# A nanobody interface with a lactococcin 972 family bacteriocin

An arginine projecting from a strand of the target lay at the heart of the modelled site, surrounded by acidic, polar and aromatic side chains of the starting nanobody. The target was a lactococcin 972 family bacteriocin from Streptomycetaceae, or possibly one domain of it. All structures were generated by a model, and the effects on binding were predicted from them rather than measured.

Target sequence: MTFTINPSSKTMSPQRATESVGGGTWEYGSGIDGGSKSCWSNYVHPSLRHSATATIANAVDKEYADAGSWADAYVTAGLSYTCKAYWATY

Starting nanobody: QVKLEESGGGLVQAGGSLRLSCAASGSTFSNLEMGWFRQAPGKEREFVADISSDGSYTYYADSVKGRFTIYRDNYKNTVYLQMNSLKPEDTAVYYCNAVGYYNYRQYWGQGTQVTVSS

Structure prediction before any mutation:
Amino acid sequence: MTFTINPSSKTMSPQRATESVGGGTWEYGSGIDGGSKSCWSNYVHPSLRHSATATIANAVDKEYADAGSWADAYVTAGLSYTCKAYWATY
Amino acid sequence: QVKLEESGGGLVQAGGSLRLSCAASGSTFSNLEMGWFRQAPGKEREFVADISSDGSYTYYADSVKGRFTIYRDNYKNTVYLQMNSLKPEDTAVYYCNAVGYYNYRQYWGQGTQVTVSS
Repeated sequence: MTFTINPSSKTMSPQRATESVGGGTWEYGSGIDGGSKSCWSNYVHPSLRHSATATIANAVDKEYADAGSWADAYVTAGLSYTCKAYWATY
Repeated sequence: QVKLEESGGGLVQAGGSLRLSCAASGSTFSNLEMGWFRQAPGKEREFVADISSDGSYTYYADSVKGRFTIYRDNYKNTVYLQMNSLKPEDTAVYYCNAVGYYNYRQYWGQGTQVTVSS
């Protein structure tokens, strides 16, 4: 089993991007949700099981998906906190 | 399925003003958080301004605060960026961005060039 974790941290806020990484598509960013800072990480890989992780302050969401399905992670915290986004394949 | 079309870019002298528009189609506009980003040659894309889906919250980069205003017209499915007191350092391609309120899929326009001459 191949295990890949890319700890690439996109902490500069607000940032939004779509990237081709690890053989998949990674969408991540931050925004405004009801007066809070939102933070997301969405990843899809066409052939490997994978995950996406979003963190802000002490909040963490890590979501797994099978090949071809999006893993979508989402958290919120105060506006001054830094969003971090991650992806991985398995 | 959201399509974004920017307009309003152009050449302007320092101290001048421009208004950028971004028309959205293909989704319920009131469910979209809308924003503007820009990219100058040789630099990374940077945040400019953001507006919540109902228009109740706005956020600006420090470099544009007090000069730029983001607003939306949900009847026209359009977000605007009013840019005043323009400086040469505002020269960039400006990109419209939309984020789905429920699914956080994001969408980008093709960009519109703003050039501020000294």

Numbering ran sequentially along each chain, not by an antibody scheme. The arginine, target Arg16, formed salt bridges with binder Glu33 and Asp50 and a hydrogen bond with binder Asn97, while binder Phe37, Val99, Gln106 and Trp108 lay against it. Each step mutated the best design so far.

## CDR3 and the target's aromatic patch

The first step changed valine 99 to arginine and tyrosine 104 to glutamate, and the predicted effect was negative. Val99 had rested against target Arg16 and Trp40, and Tyr104 against target Trp40 and Tyr74. The variant could not be placed reliably, but charged groups probably suited this aromatic surface poorly, and Arg99 may have repelled target Arg16. The starting design was kept.

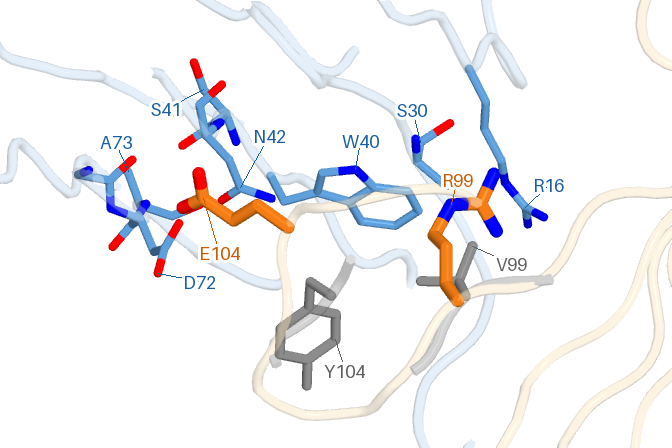
Valine 99 to arginine and tyrosine 104 to glutamate on the earlier pose, with old side chains gray, new ones orange and target residues, including Arg16 and Trp40, blue. Throughout, dashed lines are the polar contacts of just the one model drawn; the text follows the consensus of the predictions, so the two can differ.

Mutating glutamate 33 to isoleucine, tyrosine 101 to asparagine and tyrosine 104 to phenylalanine had a strongly positive predicted effect. In CDR1, Ile33 gave up the salt bridge to target Arg16 and settled against target Asp33. Asn101 hydrogen-bonded to that aspartate, which the tyrosine had only grazed, and binder Ser52 and Ser53 also engaged it. Phe104 lost the hydrogen bond to target Tyr74 but kept the aromatic contacts and added target Ser38. Better accommodation of target Asp33 was a plausible explanation, although no mutation was isolated. All three were carried forward.

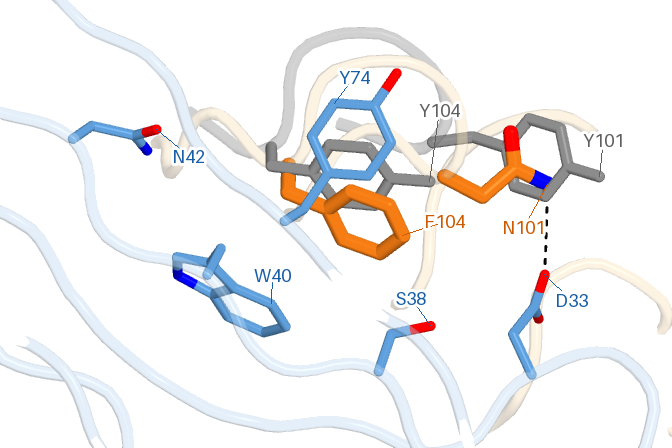
Tyrosine 101 to asparagine and tyrosine 104 to phenylalanine, with target Asp33, Trp40 and Tyr74.

Next came asparagine 101 to aspartate and tyrosine 102 to phenylalanine, whose predicted effect was negative. The hydrogen bonds from Asn101 to target Asp33 and from the Tyr102 backbone to target Tyr74 both disappeared. Binder Ile33 and Ser52 also lost contact with target Asp33, consistent with repulsion between the two aspartates.

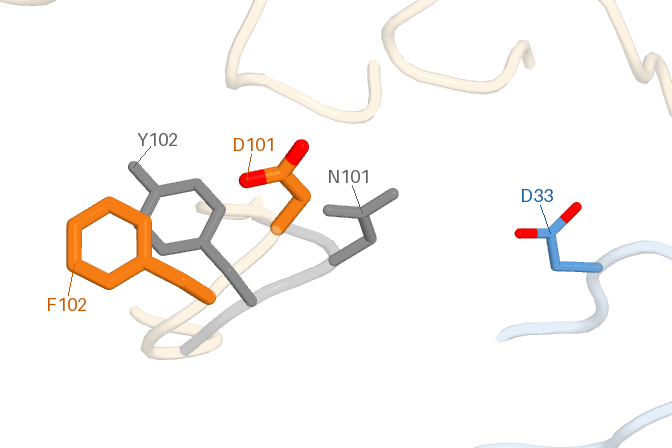
Asparagine 101 to aspartate and tyrosine 102 to phenylalanine, with target Asp33.

## CDR2 and CDR3 across the loops and strands

For tyrosine 57 to glutamate with tyrosine 59 to proline, both in CDR2, the predicted effect was positive. Glu57 preserved the contact with target Ile32 and added hydrogen bonds to the loop backbone at target Gly34 and Gly35. These may have outweighed both its closeness to the like charge of target Asp33 and the reduced packing at position 59, where tyrosine had covered target Met12 through Pro14. This variant became the best design so far.

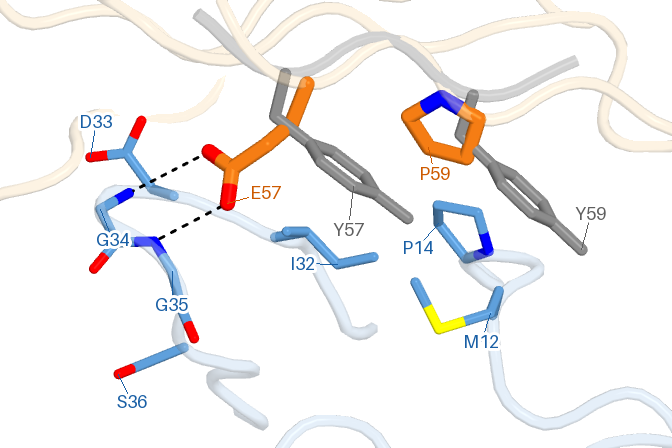
Tyrosine 57 to glutamate and tyrosine 59 to proline, with target Met12, Pro14 and Ile32 through Ser36.

Changing glutamate 57 to tryptophan and arginine 105 to leucine gave a negative predicted effect. Trp57 lay against target Ile32 and Leu79 but lacked the glutamate's bonds to the loop. Arg105 in CDR3 had paired with target Glu27 and leaned on target Trp70, whereas leucine found no lasting partner. The added hydrophobic surface apparently did not repay these losses.

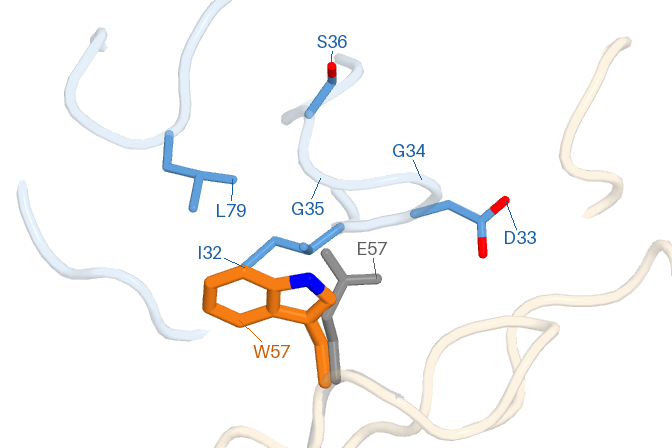
Glutamate 57 to tryptophan, with target Ile32, Gly34, Gly35 and Leu79.

Asparagine 101 to glutamine and phenylalanine 104 to methionine followed, and the predicted effect was negative. Gln101, longer by one methylene, lost the hydrogen bond to target Asp33. Met104 kept the same partners as phenylalanine, although a flexible chain may have fitted target Trp40 and Tyr74 less well than a ring.

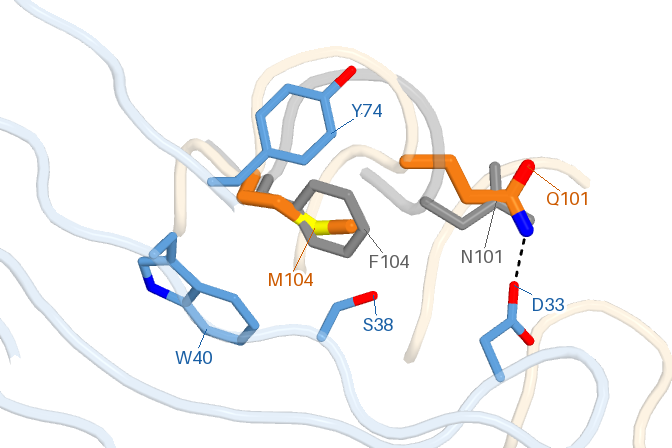
Asparagine 101 to glutamine and phenylalanine 104 to methionine, with target Asp33, Ser38, Trp40 and Tyr74.

Together, serine 52 to methionine, proline 59 to lysine and arginine 105 to threonine had a strongly negative predicted effect. No dependable complex emerged. Methionine may have been too large for the place Ser52 held against target Asp33, and threonine could not reproduce the salt bridge to target Glu27. Pro59 had made only marginal contacts.

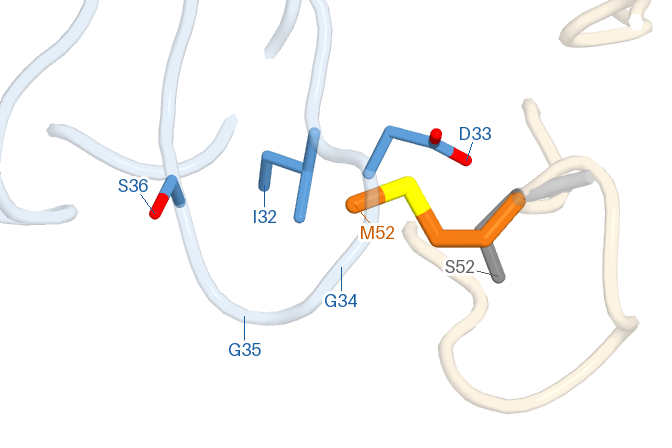
Serine 52 to methionine, overlaid on the earlier pose beside target Ile32 through Ser36.

The next step combined serine 53 to valine, asparagine 97 to serine and asparagine 103 to aspartate. Its predicted effect was strongly negative, and the binding geometry was uncertain. Valine lacked the hydroxyl with which Ser53 had bonded to target Asp33, and Ser97 was perhaps too short to reach target Arg16. Asn103 had only brushed target Tyr74.

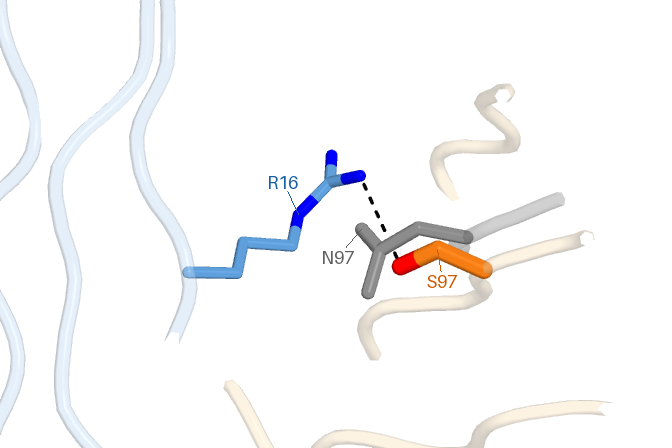
Asparagine 97 to serine, with target Arg16.

## The rim and the surroundings of target Arg16

With asparagine 31 to aspartate in CDR1 and aspartate 54 to serine in CDR2, the predicted effect was neutral. Neither position contacted the target consistently before or after, and neither mutation was retained at this step.

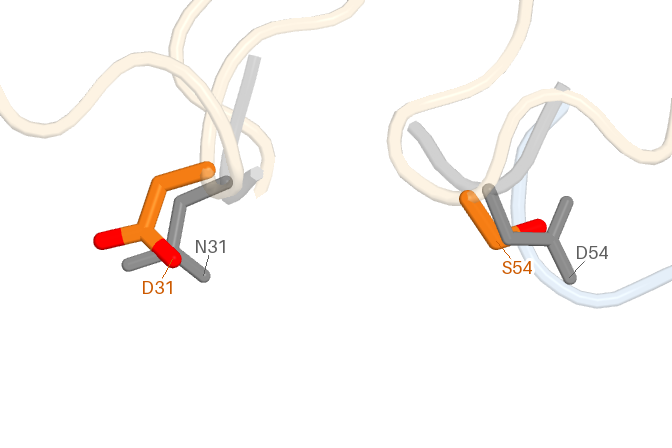
Asparagine 31 to aspartate and aspartate 54 to serine, with no target residue near enough to draw.

Mutation of asparagine 97 to arginine and asparagine 103 to serine produced a large negative predicted effect. The model gave no trustworthy arrangement of the chains. Asn97 had hydrogen-bonded to target Arg16, so an arginine there probably brought both crowding and repulsion, though a contribution from Ser103 could not be excluded.

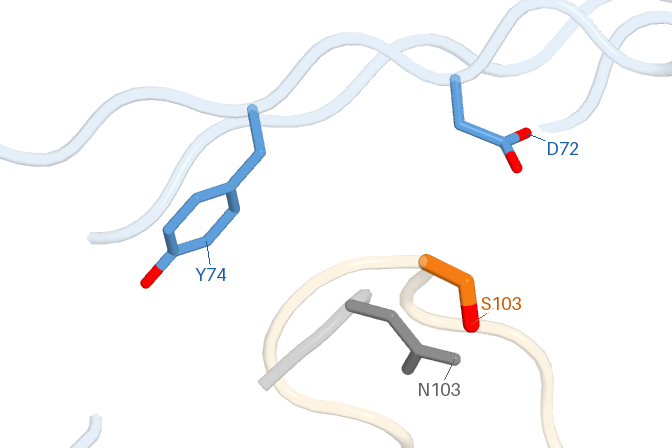
Asparagine 103 to serine, with target Asp72 and Tyr74.

In CDR1, isoleucine 33 to glycine was paired with glycine 35 to arginine, to strongly negative predicted effect. The new contacts could not be established. Glycine removed the side chain that had met target Asp33, while binder position 35, previously just within reach of target Arg16, probably had little tolerance for a bulky cation.

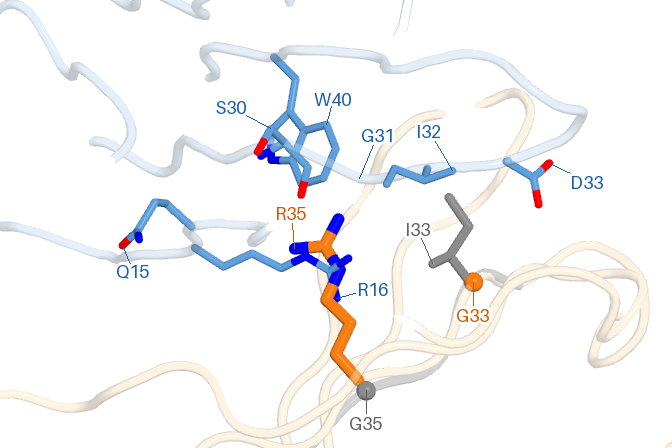
Isoleucine 33 to glycine and glycine 35 to arginine on the earlier pose, with target Arg16, Asp33 and Trp40.

Isoleucine 33 to aspartate, phenylalanine 104 to tyrosine and glutamine 106 to glutamate were then introduced. The predicted effect was strongly negative, and the nanobody's placement was unresolved. Ile33 had touched target Asp33 and Gln106 had touched target Glu27, so each new carboxylate may have faced a like charge. Tyr104 restored the starting residue.

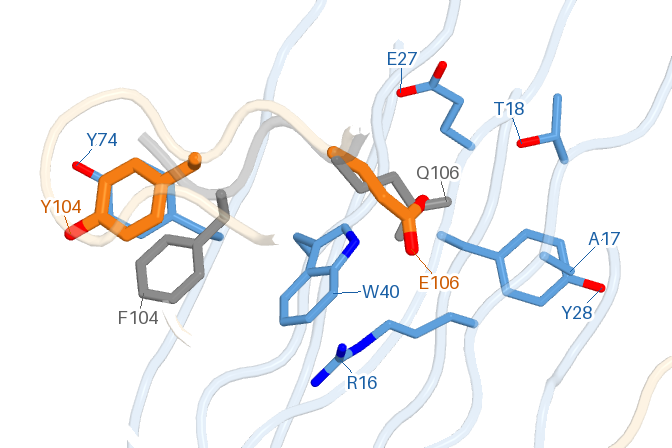
Glutamine 106 to glutamate and phenylalanine 104 to tyrosine on the earlier pose, with target Glu27, Trp40 and Tyr74.

## The CDR loops around target Ile32 and Asp33

Combining aspartate 54 to serine with glycine 100 to isoleucine yielded a positive predicted effect. Ser54 only skimmed target Asp33, and Ile100 in CDR3 had no persistent target contact, although binder Gln106 regained a hydrogen bond to the backbone of target Tyr28. Relief of charge repulsion or a stiffer CDR3 was possible, but Ser54 had also appeared in a neutral step, and the contacts did not settle the cause. Both mutations entered the best design so far.

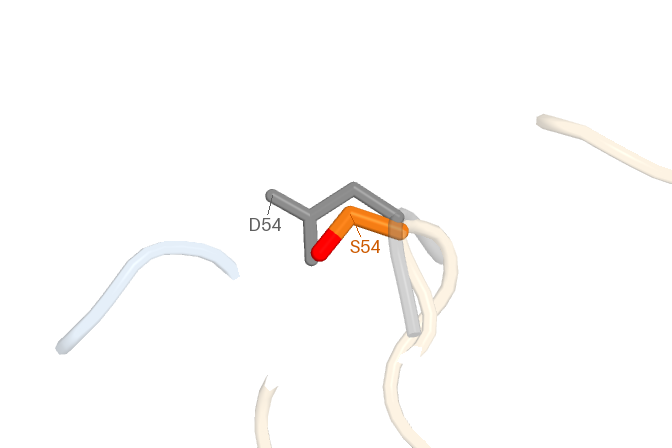
Aspartate 54 to serine, with no target residue close enough to show.

For isoleucine 33 to threonine and tyrosine 102 to isoleucine, the predicted effect was strongly negative. Thr33 no longer lay against target Asp33, and binder Ser52 and Ser53 lost their hold on it too. Ile102 lacked the backbone hydrogen bond to target Tyr74. The losses suggested that the contacts around the aspartate depended on one another.

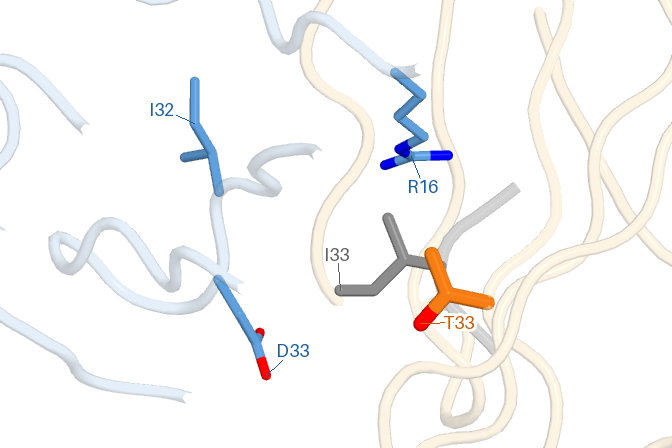
Isoleucine 33 to threonine, with target Arg16, Ile32 and Asp33.

Changing isoleucine 33 to valine and glutamate 57 to tyrosine had a negative predicted effect. Val33 still reached target Asp33. Tyr57 contacted target Met12 and Ile32 but lost the hydrogen bond to the backbone of target Gly35. That loss, the smaller side chain at position 33, or both could have been responsible.

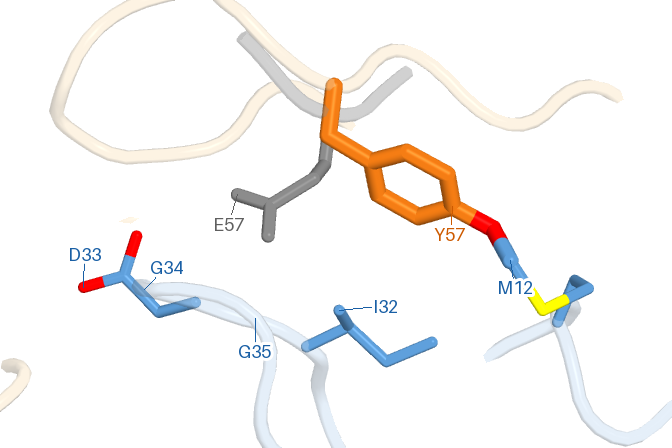
Glutamate 57 to tyrosine, with target Met12, Ile32 and Gly35.

Aspartate 50 to glutamate with glutamate 57 to methionine gave a large negative predicted effect. Glu50 kept the salt bridge to target Arg16 and bonded to the backbone of target Ile32, but left target Pro14. Met57 retained contact with target Ile32 without the bond to target Gly35. Hydrogen bonds from binder Asn101 to target Asp33 and binder Trp108 to target Thr18 also vanished, suggesting a wider shift in the interface.

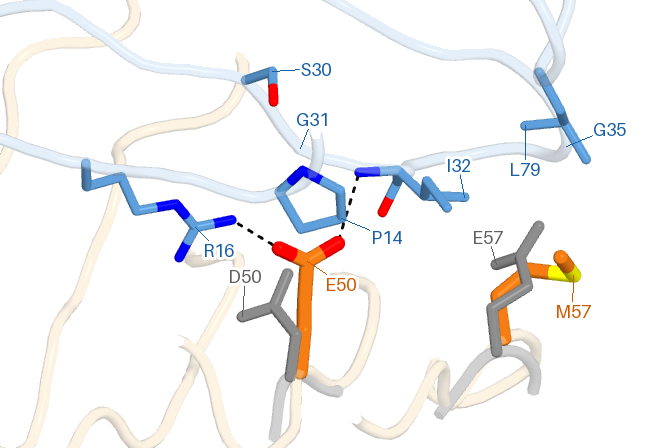
Aspartate 50 to glutamate and glutamate 57 to methionine, with target Pro14, Arg16, Ile32 and Gly35.

## The whole interface

The best design overall carried glutamate 33 to isoleucine, aspartate 54 to serine, tyrosine 57 to glutamate, tyrosine 59 to proline, glycine 100 to isoleucine, tyrosine 101 to asparagine and tyrosine 104 to phenylalanine. Relative to the start, the predicted effect was strongly positive, and the interface was modelled with confidence.

Final nanobody: QVKLEESGGGLVQAGGSLRLSCAASGSTFSNLIMGWFRQAPGKEREFVADISSSGSETPYADSVKGRFTIYRDNYKNTVYLQMNSLKPEDTAVYYCNAVINYNFRQYWGQGTQVTVSS

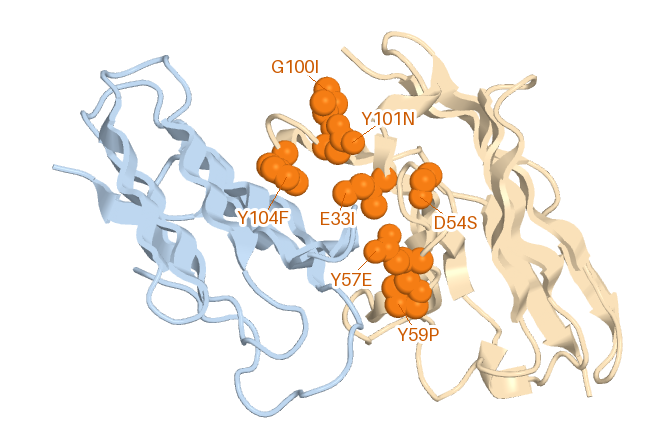
The final complex, with the target pale blue, the binder pale orange and side chains that differ from the start as orange spheres.

The predictions favored enclosing target Arg16 with a short acid at binder position 50, an amide at 97, valine at 99 and framework aromatics at 37 and 108. Around target Asp33, they favored the binder's hydrophobic Ile33 and small, neutral hydrogen-bonding residues at 52, 53 and 101. Elsewhere they preferred glutamate at 57 for the target's glycine loop, phenylalanine at 104 for its aromatic patch, and Arg105 and Gln106 beside target Glu27.

Because mutations were tested in groups, these preferences remained inferences. The predictions argued against positive charge near target Arg16, acids at binder positions 33, 101, 104 and 106, larger side chains at 52 and 53, and trading the polar contacts of 57 and 105 for hydrophobic ones.